Mutating an antibody against a phage tail assembly chaperone

The target, a phage tail assembly chaperone from Roseovarius: MTSFRFNPRPTTWVTVRLNVPAEDGPQVQTFRAKFLILPQEERNRLGTLDGKAGLEQVWLDWQEIADVDGKPIPYSDALRAELLEFDYVLLGVADAYARAMMGIEAKN

The starting antibody Fv: VH: EVKLVESGGGLVKPGGSLKLSCAASGFTSPFSYMSWVRQSPEKRLEWVAEVLVLFGLKYYPDTVTGRFTISRDNAKNILYLEMSSLRSEDTAMYYCTRGGLGDDSFQIPMYWGQGTLVTVSA VL: DILLTQSPASLSASVGETVTITCRASENIGNNLAWYQQKQGKSPQLLVYNSHRHREGVPSRFSGSGSDTQFSLKINTLQPEDFGTYYCQHYYLSGFTFGGGTKLEIK

Predicted complex (target, then binder):
């Protein structure tokens, strides 16, 4: 048993599922995203931002994103911004964050 | 329990505007999807707007893009649909919906209101 | 866009019969298909999602199956309350698509 240790900026890793458009129908592809867990009042503030701006405040890192040749692409703020211009990425990341926060909220 | 109540429907002339409301109660999470789905007189169902509430991410089919706007008042728990440049083919029963809370039901319209009728006629 | 084609468009059956309604997707959609029941004058009600999973409270006589492009809803031993219209529905990326419906009438 470990004593409670307060982290004012807790984070979590979750799987993001993307519905990637493909010729034979949608293809599910996944990666791992590191998200910032915000206090309730800060989460309410996210609802006043547009989706890209809100996600850029809470999407901190990733793993398992690769280019077309399968080469891993490391996290960068610039590439995060580029990825979020694609609607299927924006929706997939936002969906993953919402699910993660509901898991934390559902304990109530 | 989740309860959705639509209002604001009515008769409008082609080219007119109308604003629908959906009052949500029993809904305490800001993380759900909400949407508007319409049913034509021929009973065809069509999604016309969707929002992921937390981020205000809004999506529309081409049939209504530029004419319809979904929005939400988080403090009052009210979802809106602003409709402009209305056409006769927009005549339908308009339903407000909310997604489920389970991992595999999250995006699927699970809760539906009773609907509000919009009639576009000269 | 993904097109959902339901068949038959209408169906007459007697209480106690078993019926099957089909839904075909224009593209592979995995198991991302739901079934709704709509009774006269009411809003649609979710019965089945992910092709085969029941919403809580749905009777076991309803059975969803299929994957990829071919899906069906089987209703065993029809009851009087089962008559109405059935819609399949797919969620994809943003928004969702409904089939044209199958009207189930009492014979």

Antibody residues are marked HC (heavy chain) or LC (light chain) and numbered sequentially along each chain; unmarked residues belong to the target. Every structure and outcome here is a model's prediction, untested by experiment.

The site is mostly helical. HC F55, in CDR-H2, lies against G51, G54, L55, A94 and Y97, while HC L52, HC L57 and HC Y59 cover A94, L90 and L91. Further along, HC F31 in CDR-H1 and HC F106 in CDR-H3 share A98 and M102. Among these greasy contacts, HC Y33 and HC Q107 hydrogen-bond to D95, and HC D103 forms a salt bridge with R99. CDR-L3 reaches N19 and P26. Each mutant is made from the best design so far, the incumbent, and compared with it.

1. Binding after HC F31L and HC F55I is predicted to be weaker. HC L31 keeps M101, M102 and E105 but lets go of R43 and A98. HC I55 gains L46 and loses G54. Neighbouring binder residues pick up some of the slack, yet two smaller aliphatic side chains probably cover these helices less well than two flat rings. Either mutation could be responsible.

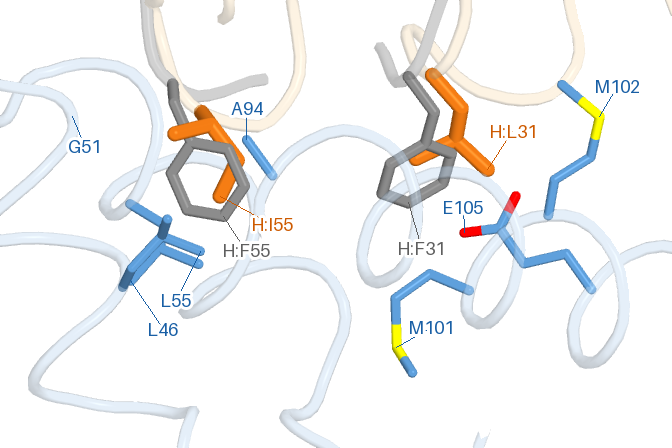
HC F31L and HC F55I beside L46, G51, L55, A94, M101, M102 and E105, with old side chains gray, new ones orange and the target's residues blue. Throughout, dashed lines are the polar contacts of just the one model drawn; the description keeps to bonds found in a majority of the models.

2. Under LC S94N, the modelled interface becomes neither stronger nor weaker. This CDR-L3 serine only grazes L91, and asparagine grazes L91 and N19. Swapping small polar residues at the rim seems to matter little, and the serine stays.

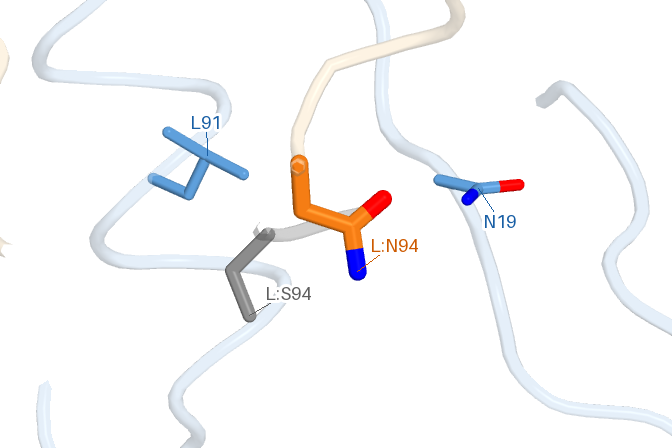
LC S94N with N19 and L91.

3. The model suggests that HC G102A leaves affinity where it was. The glycine, in CDR-H3, has no lasting contact with the target. Alanine's methyl group just brushes I104, and HC F55 picks up L46. There is apparently room for a methyl here but little to gain, so it is not kept.

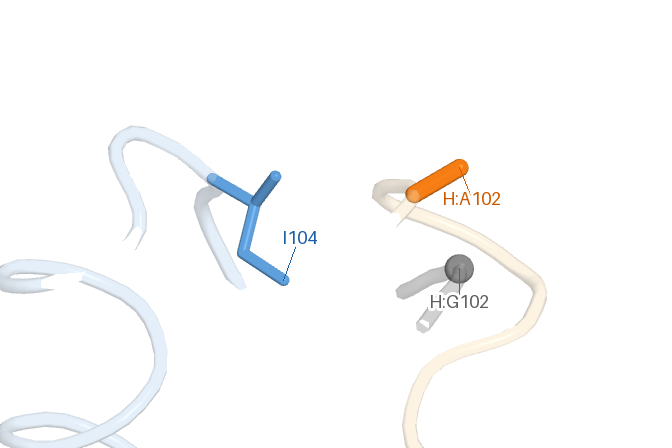
HC G102A with I104.

4. The verdict on HC L52T with LC Y91H is sharply reduced predicted binding. The model cannot place this mutant with confidence, so there are no new contacts to read. In the incumbent, HC L52 rests on A94, while LC Y91 has no regular contact with the target. A shorter, more polar threonine may cover the alanine poorly, though the histidine could also disturb the antibody's own packing.

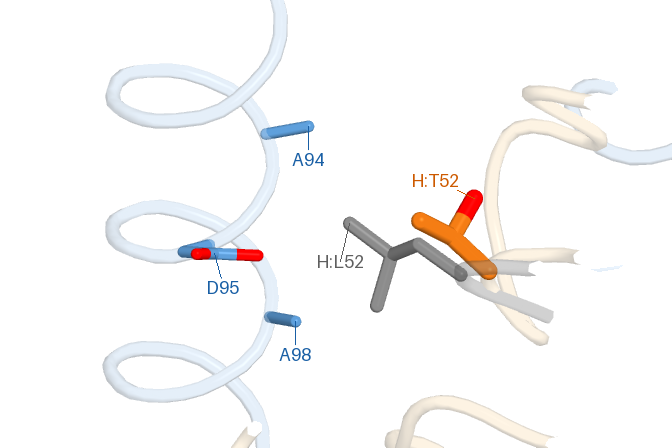
HC L52T with A94, D95 and A98.

5. Binding after HC L52I alone is expected to be weaker. Where leucine sits firmly on A94, isoleucine only skims A94 and L91, and new contacts from LC N28 to D24 and G25 do not compensate. The two side chains are equally large and similarly greasy, which points to shape: branching next to the backbone seems a poor fit here.

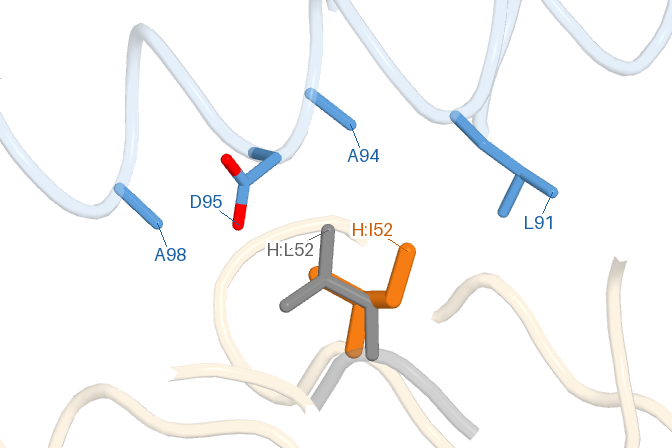
HC L52I with L91, A94, D95 and A98.

6. Under HC F55Y, HC Y59A and LC S94T, the predicted interface becomes weaker, with no reliable binding pose. Tyrosine would bring a hydroxyl into the largely nonpolar patch that HC F55 occupies, and alanine removes the ring that covers L91. Both are plausible costs, but neither can be separated from the other or from the LC change at the rim.

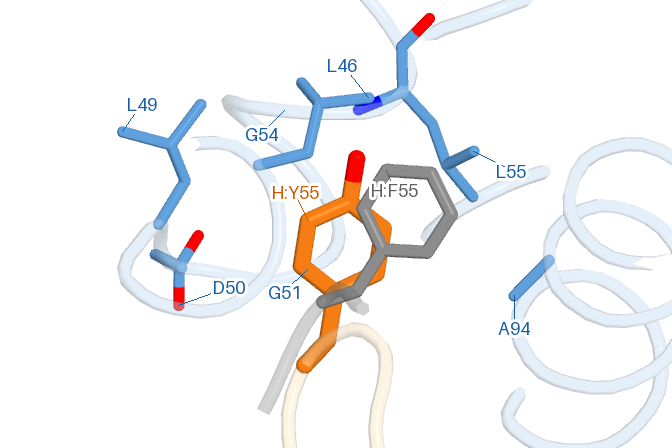
HC F55Y with L46, L49, D50, G51, G54, L55 and A94.

7. The model suggests that HC L52D, HC F55V and LC N28T leave affinity far lower than before. It finds no convincing pose. Aspartate would set a negative charge against A94, close to the acidic D95, and valine has much less surface to offer G51, G54 and L55 than phenylalanine. Those two are likelier causes than the change at LC N28, in CDR-L1, which has no stable target contact in the incumbent.

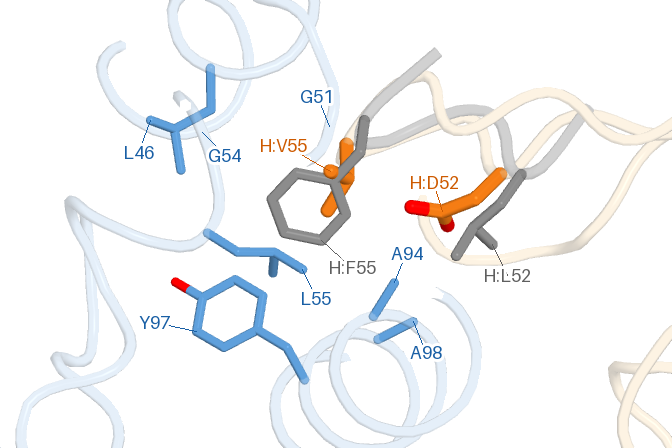
HC L52D and HC F55V with L46, G51, G54, L55, A94, Y97 and A98.

8. The verdict on HC G102S with LC Y92Q is essentially unchanged predicted binding. Serine, like the glycine it replaces, stays clear of the target. Glutamine gives up the tyrosine's contact with P26 at no evident cost, suggesting that this light-chain contact bears little weight. Neither mutation is kept.

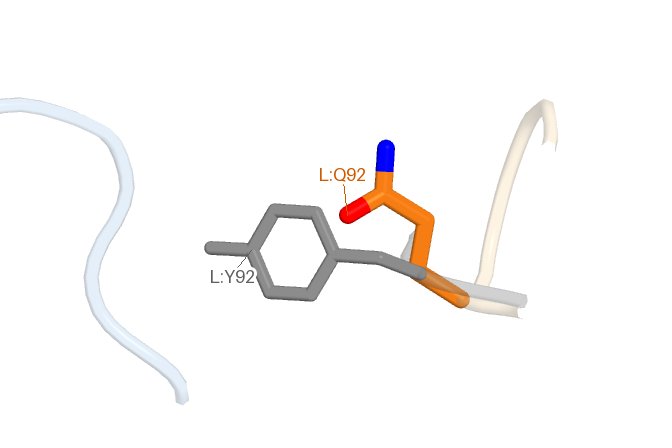
LC Y92Q, with the old binder laid onto the new pose and no target residue close enough to draw.

9. Binding after HC F55T, LC I29L and LC L93V is predicted to be much weaker, and the pose is uncertain. Threonine puts a small polar group where a ring lay across two helices. That is the obvious suspect, but valine also shortens the side chain resting on N19, and LC I29, though off the interface, may help shape its loop.

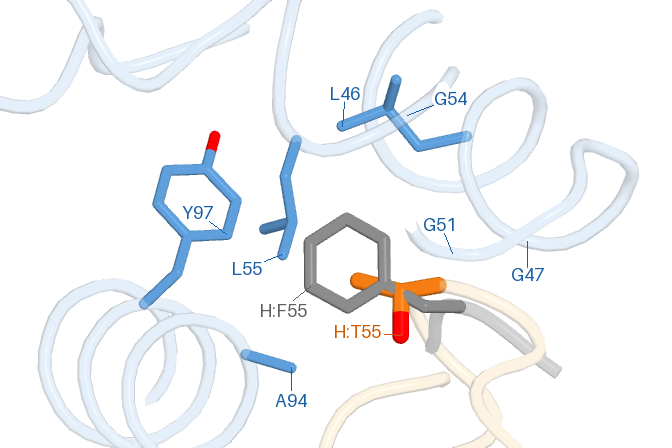
HC F55T with L46, G47, G51, G54, L55, A94 and Y97.

10. Under HC S29N and HC L52M, the computed interface stays about as strong as it was. Methionine, greasy and unbranched, holds A94 and extends to A98. Asparagine, in CDR-H1, adds a faint touch on E105 to the serine's faint touch on M102. Elsewhere HC F55 gains L46, but the R99 salt bridge and some packing on D95 and M102 disappear. Gains and losses may cancel, and the starting design remains the incumbent.

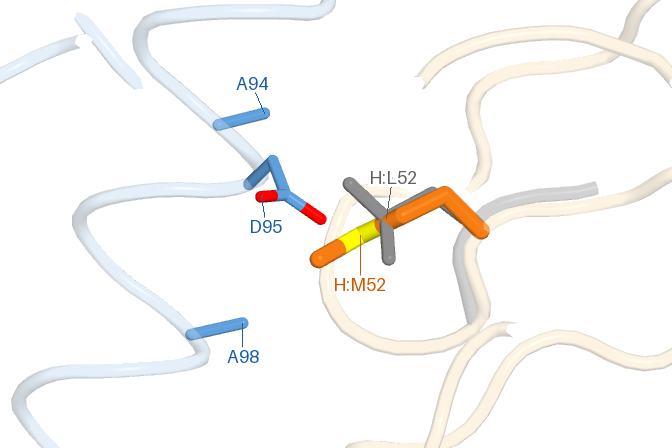
HC L52M with A94, D95 and A98.

11. The model suggests that HC L54T leaves affinity higher than before. This CDR-H2 leucine packs against Y97 and makes a backbone hydrogen bond to G47. Threonine has only glancing contact with L46, G47 and A98, while HC F31 now reaches Y97. The smaller residue may let that ring settle in, but the contacts do not clearly explain the gain. This mutant becomes the incumbent.

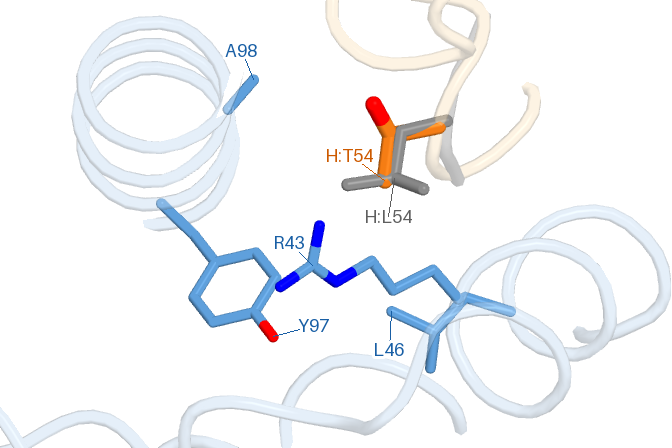
HC L54T with R43, L46, Y97 and A98.

12. The verdict on HC L52V, HC F55M and HC F106L is greatly reduced predicted binding, with no dependable pose. All three remain hydrophobic, yet two rings are gone: one from the patch around G51 and G54, the other from A98, R99 and M102. Valine also branches near the backbone, as isoleucine does in mutant 5. Greasiness alone appears insufficient, though the blame cannot be divided.

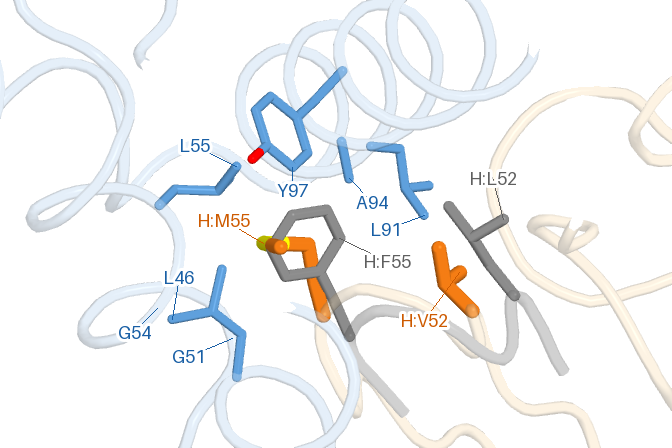
HC L52V and HC F55M with L46, G51, G54, L55, L91, A94 and Y97.

13. Binding after HC F31Y and HC D103E is predicted to be stronger. Tyrosine keeps a ring on R43, A98, M101 and M102, dropping Y97 and E105, and HC P30 now meets R43. Glutamate retains the backbone hydrogen bond to R99 but trades the salt bridge for packing along R99 and G103. A hydroxyl may suit the polar edge by R43, and the longer acid may lie better along the helix. Neither is tested alone, and both pass into the new incumbent.

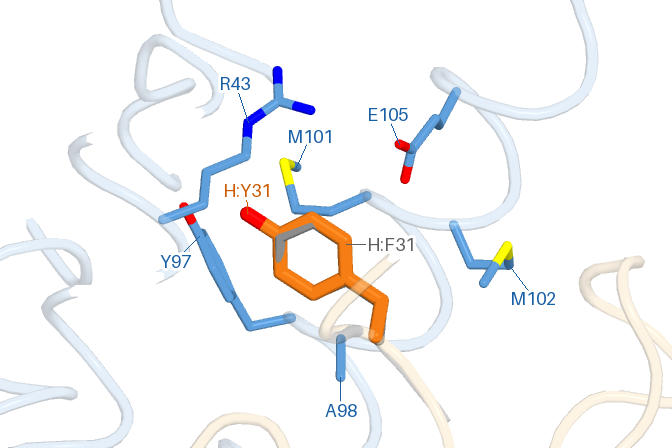
HC F31Y with R43, Y97, A98, M101, M102 and E105.

14. Under HC F55W, HC Y59L and HC F106T, the modelled interface becomes much weaker. Tryptophan keeps the phenylalanine's contacts and adds V58. HC L59 loses L91, which HC L57 takes up. HC T106 gives up A98 and M102, stays on R99 and hydrogen-bonds to D95. Across the site, HC P30 and HC Y31 lose their packing on R43. The bulkier ring may shift the antibody's seating, but two other rings are removed at the same time.

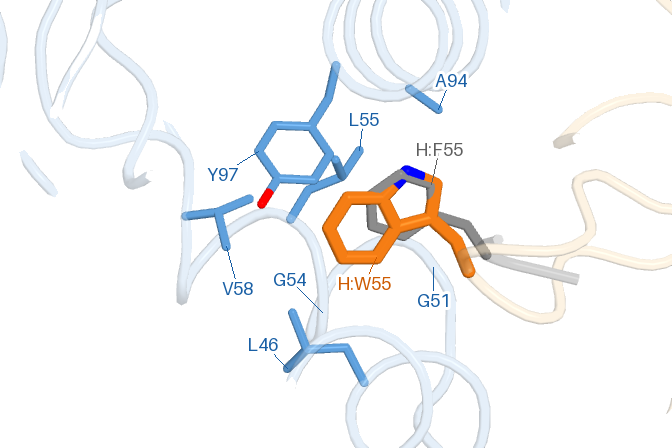
HC F55W with L46, G51, G54, L55, V58, A94 and Y97.

15. The model suggests that HC T54L, HC Y59L and HC F106T leave affinity higher than before. The restored leucine returns to Y97, in place of a backbone hydrogen bond that the incumbent's threonine makes to G47. HC L59 only skims L91, HC L57 moves onto it, and HC T106 keeps just M102. HC F55 regains G51, while CDR-H1 loses packing on R43 and a hydrogen bond to E105. These exchanges offer no clear reason for the gain, but all three mutations are kept. Two are shared with mutant 14, which casts suspicion on the tryptophan there, although HC position 54 also differs.

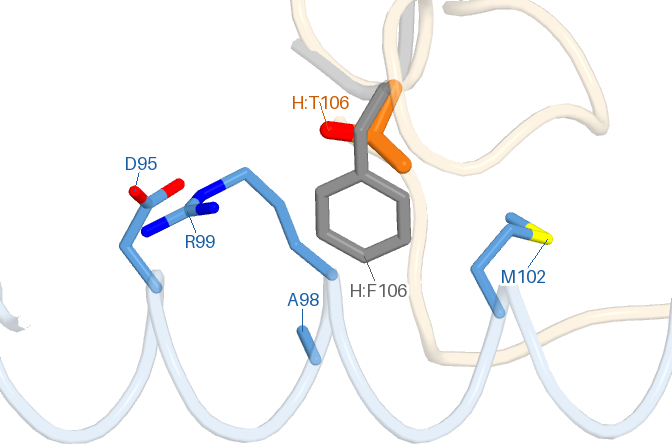
HC F106T with D95, A98, R99 and M102.

16. The verdict on HC L52N, HC F55K and LC N32R is steeply reduced predicted binding, and the model settles on no trustworthy pose. Asparagine would put a polar amide against A94 and A98, and lysine a charge near L46 and L55, both probably costly to bury. The arginine replaces a CDR-L1 residue with no consistent target contact, and its effect is unknown.

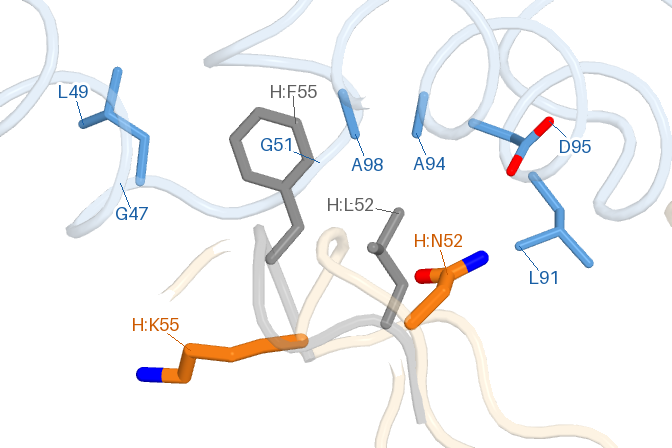
HC L52N and HC F55K, laid onto the earlier design's pose, with G47, L49, G51, L91, A94, D95 and A98.

The best design overall is mutant 15, which carries HC F31Y, HC Y59L, HC D103E and HC F106T, with HC position 54 back at leucine. It has a confidently modelled interface and is predicted to bind far better than the start.

Its sequence: VH: EVKLVESGGGLVKPGGSLKLSCAASGFTSPYSYMSWVRQSPEKRLEWVAEVLVLFGLKLYPDTVTGRFTISRDNAKNILYLEMSSLRSEDTAMYYCTRGGLGEDSTQIPMYWGQGTLVTVSA VL: DILLTQSPASLSASVGETVTITCRASENIGNNLAWYQQKQGKSPQLLVYNSHRHREGVPSRFSGSGSDTQFSLKINTLQPEDFGTYYCQHYYLSGFTFGGGTKLEIK

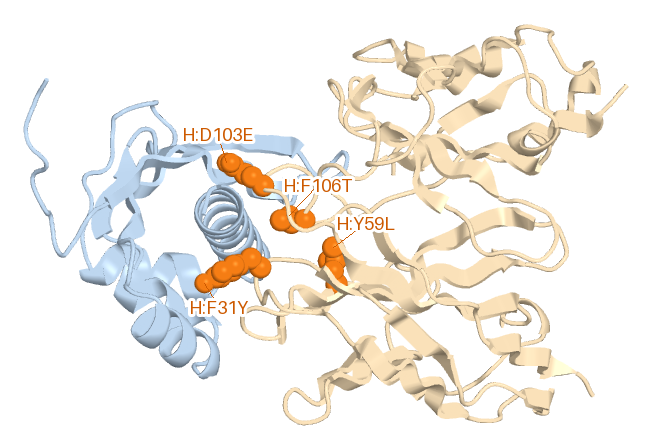
The final complex, with the target pale blue, the binder pale orange and side chains that differ from the start as orange spheres.

For this target, the predictions favor a hydrophobic CDR-H2 laid across the helices. Keep phenylalanine at HC position 55, where G51 and G54 plausibly leave room for a flat ring beside L46, L55 and A94. Every mutant that replaces it fares worse, though always alongside other mutations. At HC position 52, they favor leucine over A94 and A98, with methionine apparently tolerated. HC L57 covers L90 and L91, and HC Y33 holds its hydrogen bond to D95, but neither is tested by mutation.

Toward the other end of the site, the predictions favor a ring at HC position 31. In the final model, tyrosine there lies on A98, M101, M102 and E105 and hydrogen-bonds to R43. Glutamate at HC position 103 packs along R99, with no apparent need for a salt bridge. HC position 54 can take leucine or threonine depending on its surroundings, HC positions 59 and 106 can do without rings, and the light chain's contacts look peripheral. The main things to avoid are polar or charged side chains at HC positions 52 and 55, branching next to the backbone at either, and a larger ring at the latter.